# Interface changes in a minibinder designed against an archaeal glutamine amidotransferase domain

The target is an archaeal protein containing a glutamine amidotransferase domain. Its site is assembled from helices, strands and loops, and mixes charged, polar and hydrophobic side chains. The binder is a helical miniprotein of 68 residues.

Target sequence: MKNPIVLLIDMCKEDLHSLEFVRPIEEILIKEGRKYFVKKCSEIDDASLKKCSCVIISGTSLMDEDYLNYKDRFLFLKNFKKPVLGICAGMQIIAMIFSGKLAKSQEIGPQRIFFKRKFLGLEGDINVYSLHNYSVKNIKSFEVFAESEKSIQAFKHRDREIYGVMFHPESRNKKLIANFLK

Starting binder sequence: MESPEEILEEYEELMELAEKYLHDEEKKAEIIAALKDLQKKARKYPDDPEMSELRQAITYAVDRLRNN

In silico complex, binder last:
Amino acid sequence: MKNPIVLLIDMCKEDLHSLEFVRPIEEILIKEGRKYFVKKCSEIDDASLKKCSCVIISGTSLMDEDYLNYKDRFLFLKNFKKPVLGICAGMQIIAMIFSGKLAKSQEIGPQRIFFKRKFLGLEGDINVYSLHNYSVKNIKSFEVFAESEKSIQAFKHRDREIYGVMFHPESRNKKLIANFLK
Amino acid sequence: MESPEEILEEYEELMELAEKYLHDEEKKAEIIAALKDLQKKARKYPDDPEMSELRQAITYAVDRLRNN
Repeated sequence: MKNPIVLLIDMCKEDLHSLEFVRPIEEILIKEGRKYFVKKCSEIDDASLKKCSCVIISGTSLMDEDYLNYKDRFLFLKNFKKPVLGICAGMQIIAMIFSGKLAKSQEIGPQRIFFKRKFLGLEGDINVYSLHNYSVKNIKSFEVFAESEKSIQAFKHRDREIYGVMFHPESRNKKLIANFLK
Repeated sequence: MESPEEILEEYEELMELAEKYLHDEEKKAEIIAALKDLQKKARKYPDDPEMSELRQAITYAVDRLRNN
């Protein structure tokens, strides 16, 4: 694709939360030399989807569930052929669009998870940072690559370049995002 | 200027106080203000992953204290 541009979807209801959940992703994109633009999940439109080369969907604060009101803005995923990475809330939305369900499952803080196969450059025992209230279930369209005791932590769509992680890679797993962009 | 270690120690102290004063609205307001100030201090270390994670944890802590 000429002029590859990343669409970064901001899942935060409050703009000040974007400083903590979206800004770190922007800094990775800048370091990787990638052009990008940001849209709130409430403002996704066809023009943005057509001009981007791939999509990253951010996480948000644990108490912020406003993104769930905008599920219909993500229906494009059913027919979207470009790569997608969903982080925490982004993974949850991806799962739901493909008929998955959310289940209450809280994990907060550093933890070690095992990647049973290579996933965007991660394999074996990986230290991650968790900040989520949900796991996903009934995700038959996806292959699971990592789990904690309480939740599915990483998946990939069986037929498309659609990836989800429940942990937050923007702090200590920046290589995951960099590898997604290759 | 406080070090990342000192910032983490202050966070732990504030969270202990938050548990102690769960039902005291005036104390909770003071703790929220201190957490927001601590979040600003953590932003001075943009390349430290633990400070980035702490800023996310503080956002949750403030939201939780406001809604309880």

All structures and binding changes described here are computational predictions, not experimental observations. Each variant is built from and compared with the best design so far, called the parent.

## 1. Asp63Leu

Binder Asp63, in helix 3, hydrogen-bonds to target Ser61 and rests against Met63, but lies near the like charge of target Glu14. The Asp63Leu variant is predicted to be a much weaker binder than the parent.

No reliable complex emerges, and the change is dropped. The polar contact of aspartate may be worth more than any relief from charge repulsion.

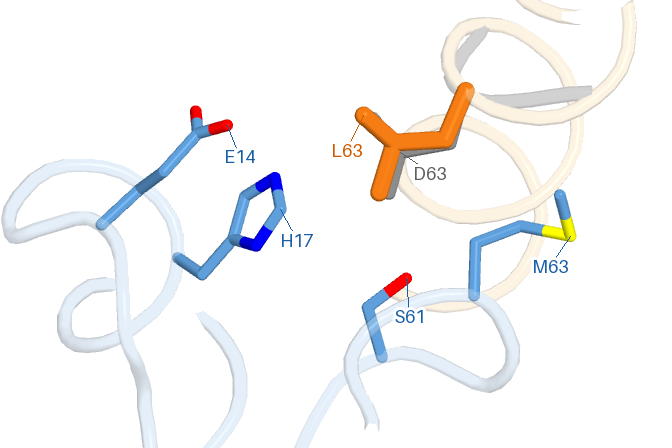
Asp63Leu overlaid on the parent's pose, with the old side chain in gray, the new one in orange and target Glu14, His17, Ser61 and Met63 in blue. Each close-up shows one of several predicted models, with close polar atoms joined by dashes; the text goes by what most predictions agree on, which may be fewer bonds.

## 2. Glu53Thr

Binder Glu53, in helix 3, forms a salt bridge with target Arg172 and makes hydrogen bonds and packing contacts with Tyr129 and Ser171. In the Glu53Thr variant, predicted recognition of the target is essentially intact.

Threonine keeps the packing but loses the polar bonds. New hydrogen bonds, from binder Gln56 to target Ser171 and from the binder Pro46 backbone to target Lys174, may compensate. The salt bridge appears dispensable, but without a gain the parent is retained.

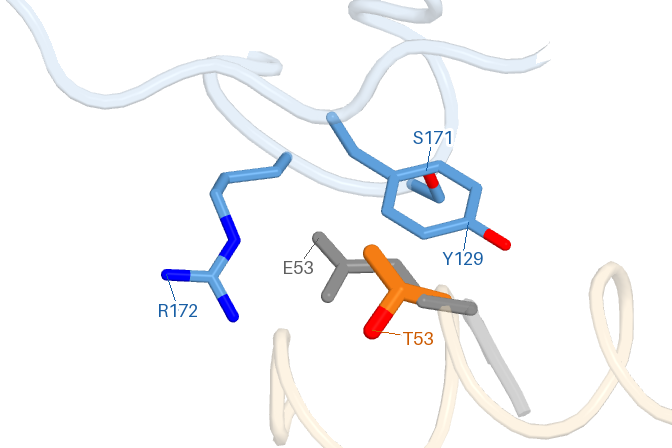
Glu53Thr with target Tyr129, Ser171 and Arg172.

## 3. Glu53Asp and Gln56Arg

This variant shortens Glu53 and replaces Gln56, a helical turn away, which packs against target Glu20 and Phe21 and hydrogen-bonds to Glu170 and the Glu20 backbone. Once Glu53Asp and Gln56Arg are in the sequence, affinity is expected to be lower.

Asp53 still pairs with target Arg172, and Arg56 adds a salt bridge to target Glu20, but these positions lose their hydrogen bonds to target Tyr129, Ser171 and Glu170. The added charge pair apparently cannot offset those losses, although neither change can be blamed alone. Both are dropped.

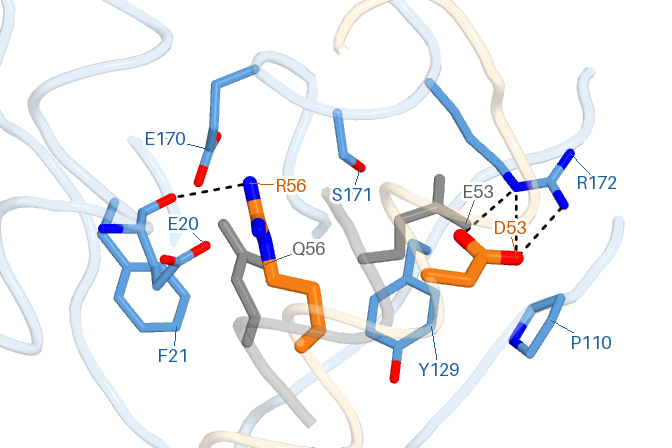
Glu53Asp and Gln56Arg with target Glu20, Phe21, Tyr129, Glu170 and Arg172.

## 4. Glu53Thr and Gln56Asn

Here threonine again replaces the binder's partner for target Arg172, while Gln56, which spans target Glu20 and Glu170, is shortened by a methylene. Judged against the parent, the pair confers greatly diminished predicted binding.

The variant has no dependable pose and is set aside. Because Glu53Thr alone is tolerated, suspicion falls on Gln56Asn, whose amide may no longer reach its partners.

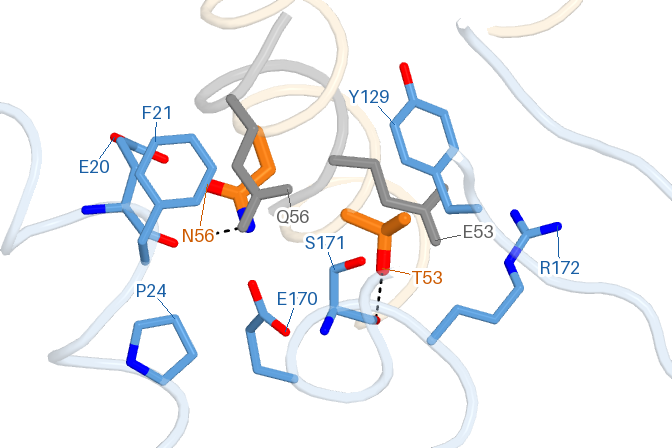
Glu53Thr and Gln56Asn with target Glu20, Phe21, Tyr129, Glu170 and Ser171.

## 5. Gln39Asn and Glu53Met

Binder Gln39, in helix 2, leans on target Glu20, while binder Glu53 faces target Tyr129, Ser171 and Arg172. When Gln39Asn and Glu53Met are introduced into the parent, modelled binding declines sharply.

The binder cannot be placed with confidence, so contacts offer no explanation and the effects of the two changes remain entangled. Neither is kept.

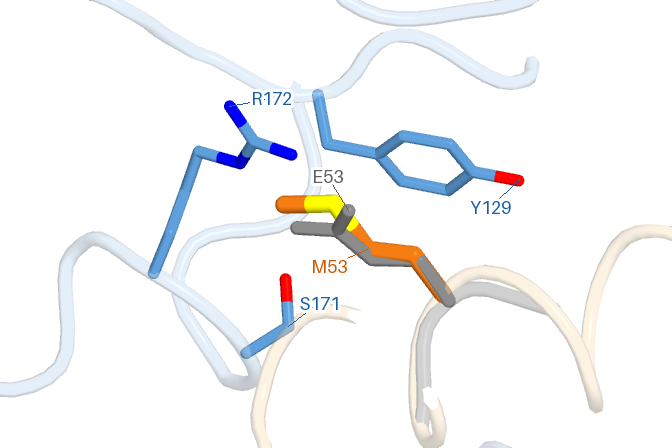
Glu53Met overlaid on the parent's pose, with target Tyr129, Ser171 and Arg172.

## 6. Pro49Asn

Binder Pro49, early in helix 3, sits against target Ser171 and Arg172. In the Pro49Asn variant, the computed association with the target is weaker than in the parent.

Asn49 touches only Arg172, and binder Glu53 loses its hold on Ser171, although contacts appear elsewhere. The rigid proline ring may help position this end of the helix, and it is retained.

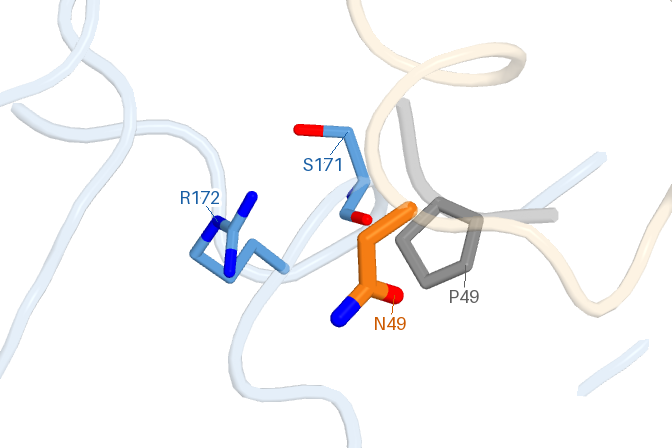
Pro49Asn with target Ser171 and Arg172.

## 7. Glu53Lys and Tyr60Phe

Glu53Lys reverses the charge facing target Arg172. Tyr60Phe removes the hydroxyl from a helix 3 residue that hydrogen-bonds to target Gln106 and nestles against Leu62, Met63 and Ile108. This variant is predicted to be by far the weaker binder.

It yields no trustworthy pose, and the parent stands. Repulsion between lysine and arginine, loss of the hydroxyl, or both could be responsible.

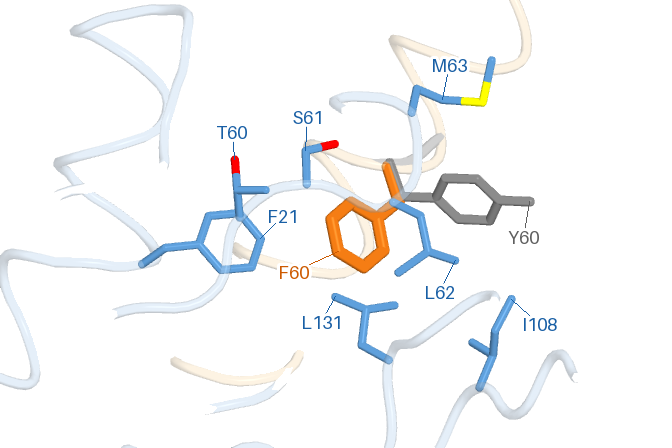
Tyr60Phe overlaid on the parent's pose, with target Phe21, Leu62, Met63, Ile108 and Leu131.

## 8. Asp63Tyr and Arg64Glu

Binder Asp63 bonds to target Ser61, whereas its neighbor Arg64 only grazes target Met63. In the variant carrying Asp63Tyr and Arg64Glu, predicted recognition is much poorer.

The bound arrangement is uncertain, and both changes are discarded. As with Asp63Leu, a larger side chain may be unable to stand in for the carboxylate, but the charge reversal at position 64 could also contribute.

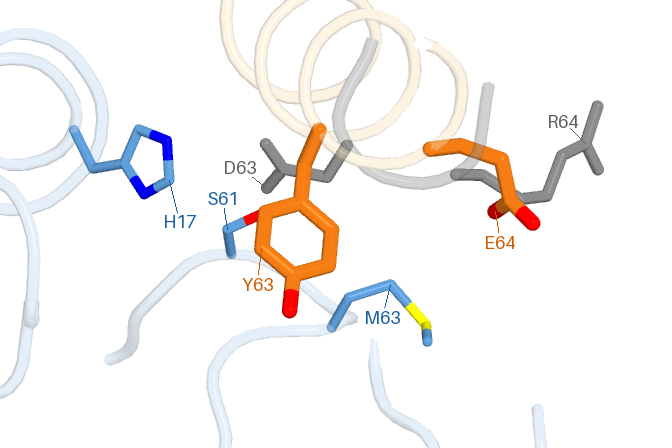
Asp63Tyr and Arg64Glu with target His17, Ser61 and Met63.

## 9. Gln56Val and Tyr60Ser

Binder Gln56 and Tyr60 occupy successive turns of helix 3, covering target Phe21 and the Leu62–Met63 loop, respectively. With Gln56Val and Tyr60Ser in the sequence, affinity is expected to be far lower.

No well-defined complex results, and the parent is kept. The smaller side chains probably sacrifice both hydrogen bonding and buried surface, in unknown shares.

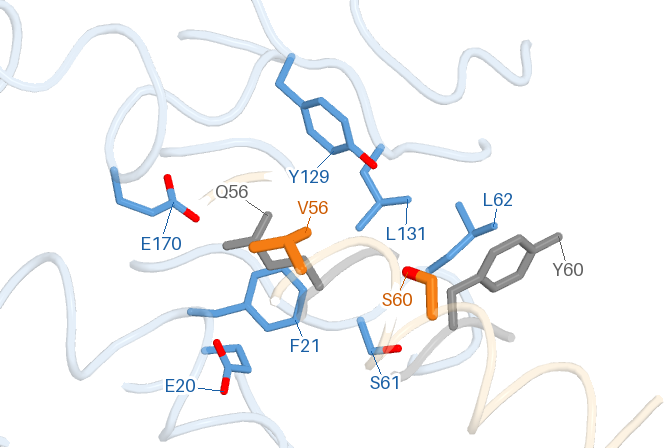
Gln56Val and Tyr60Ser with target Glu20, Phe21, Ser61, Leu62 and Glu170.

## 10. Gln39Leu

Binder Gln39 lies against target Glu20 without hydrogen-bonding to it. Relative to the parent, Gln39Leu confers greatly improved predicted binding.

Leucine contacts the same residue. Elsewhere, binder Thr59 gains a hydrogen bond to target Ser61 and shifts its packing from His17 to Glu20. Binder Ser52 replaces Pro49 against target Ser171, and binder Tyr60 leaves target Ile108. Leucine is probably less costly to bury than an amide and may reseat helix 3. This variant becomes the parent.

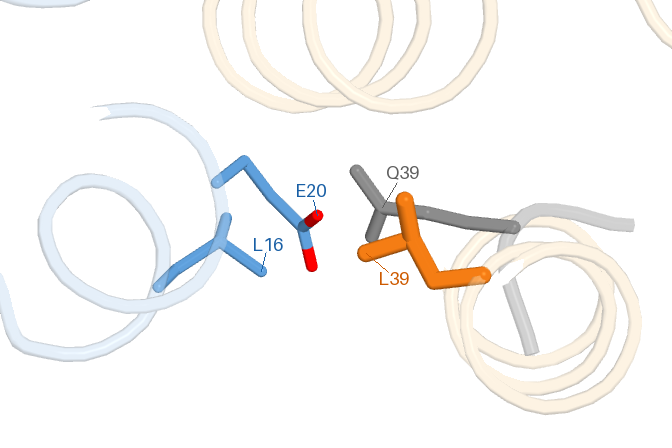
Gln39Leu with target Leu16 and Glu20.

## 11. Leu39Gln and Glu50Asp

Leu39Gln restores the amide beside target Glu20, and Glu50Asp shortens a helix 3 residue that scarcely reaches target Arg172. When both are introduced, modelled binding declines steeply.

Asp50 forms a salt bridge with Arg172 and Gln39 still meets Glu20, but binder Thr59 and Tyr60 lose their hydrogen bonds to target Ser61. Removing the leucine likely explains the decline, although Glu50Asp is not tested alone. The parent is unchanged.

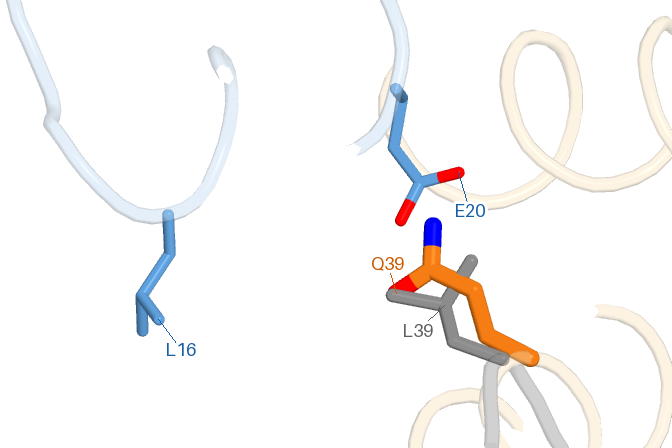
Leu39Gln with target Leu16 and Glu20.

## 12. Ala57Met and Arg64Lys

In helix 3 of the parent, Ala57 only brushes target Tyr129, and Arg64 rests on target Met63. With Ala57Met and Arg64Lys, the computed association is stronger than in the parent.

Met57 reaches target Ile108 and Tyr129, binder Gln56 also meets Tyr129, and Lys64 preserves the Met63 contact. Added hydrophobic packing by methionine is a plausible cause, but its effect is not isolated from that of lysine. Both changes are carried forward.

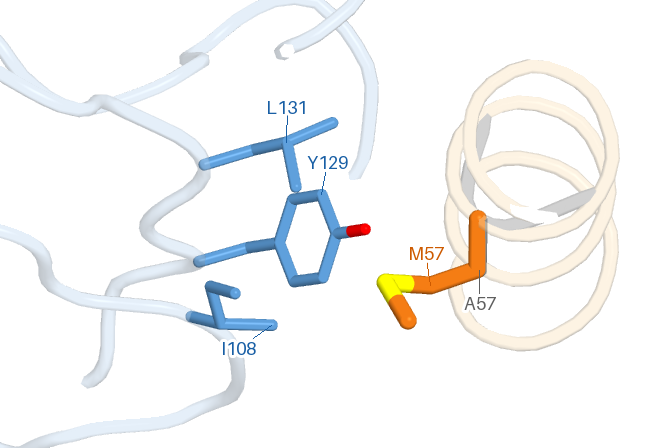
Ala57Met with target Ile108, Tyr129 and Leu131.

## 13. Leu39Met and Glu53Asp

Binder Leu39 contacts target Glu20, and binder Glu53 engages target Tyr129, Ser171 and Arg172. The variant combining Leu39Met and Glu53Asp is predicted to be the weaker binder.

Met39 additionally reaches target Leu16, while Asp53 keeps the same polar partners but no longer packs against Ser171. These contacts do not clearly explain the loss. Neither change is adopted.

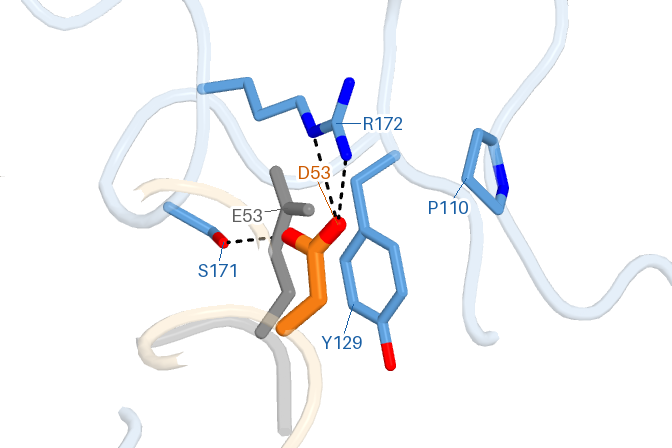
Glu53Asp with target Pro110, Tyr129, Ser171 and Arg172.

## 14. Glu53Phe

Binder Glu53 still holds its salt bridge to target Arg172 and its hydrogen bonds to Tyr129 and Ser171. In the Glu53Phe variant, predicted recognition of the target is better.

Those bonds disappear, and the ring lies against target Gly109, Tyr129 and Ser130. The backbone of binder Pro46 also gains a hydrogen bond to target Lys174. Consistent with Glu53Thr, the charge seems unnecessary, and a broad aromatic face may cover this surface better than threonine can. This variant becomes the parent.

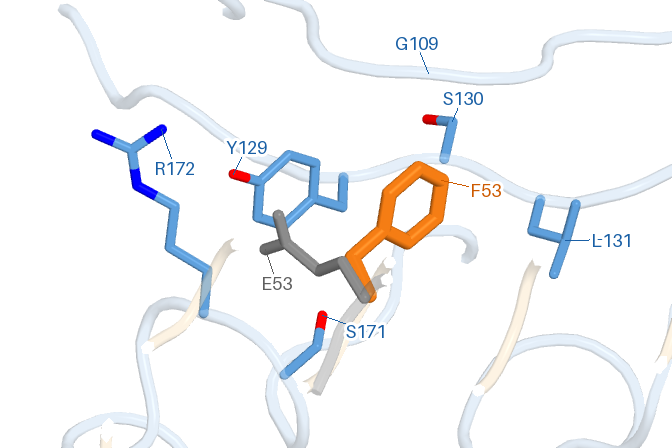
Glu53Phe with target Gly109, Tyr129, Ser130, Ser171 and Arg172.

## 15. Asp63Pro

Binder Asp63 now hydrogen-bonds to target His17 and remains against Met63, near Glu14. Once Asp63Pro is in the sequence, affinity is expected to be much lower.

Proline makes no stable target contact, and binder Leu39, Pro46 and Met57 lose their respective contacts with target Glu20, Lys174 and Ile108. Lacking a backbone NH, proline probably distorts the helix as well as removing a polar contact. The change is rejected.

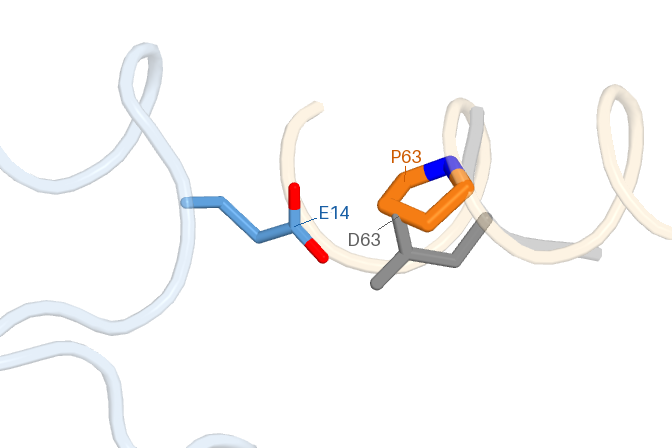
Asp63Pro with target Glu14, the parent overlaid on the variant's pose.

## The resulting design and what the target favors

The best design is variant 14, which carries Gln39Leu, Glu53Phe, Ala57Met and Arg64Lys and is predicted to bind far better than the starting binder.

Final binder sequence: MESPEEILEEYEELMELAEKYLHDEEKKAEIIAALKDLLKKARKYPDDPEMSFLRQMITYAVDKLRNN

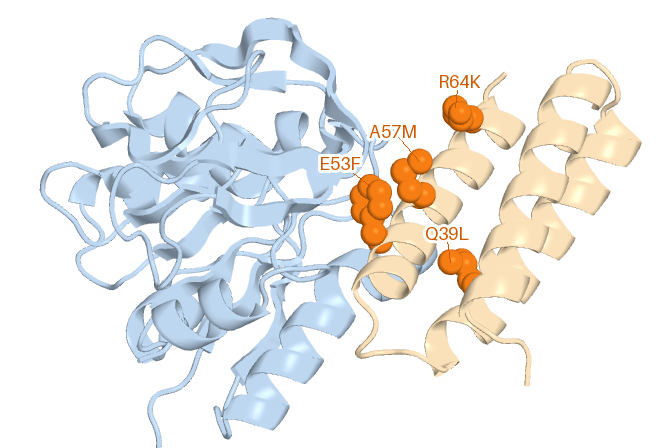
The final complex, with the target in pale blue, the binder in pale orange and side chains that differ from the start as orange spheres.

The predictions favor an interface carried by binder helix 3, supported from helix 2 by leucine at position 39. That leucine rests on target Glu20, whose charge is met by binder Arg43 and Arg55. An aromatic ring at position 53 suits the surface around target Tyr129. Methionine at 57, reaching target Ile108, is favored together with lysine at 64.

The predictions also favor keeping proline at 49 and aspartate at 63, despite the nearby acidic target Glu14. Glutamine at 56, linking target Glu20 and Glu170, and tyrosine at 60, covering target Leu62 and Met63, appear worth preserving, although that evidence comes from paired changes. The changes to avoid are shorter side chains at 56 and 60, bulky residues or proline at 63, and an amide at 39. An added salt bridge is no assurance of better predicted binding, and the gains here instead accompany nonpolar packing around a retained set of hydrogen bonds.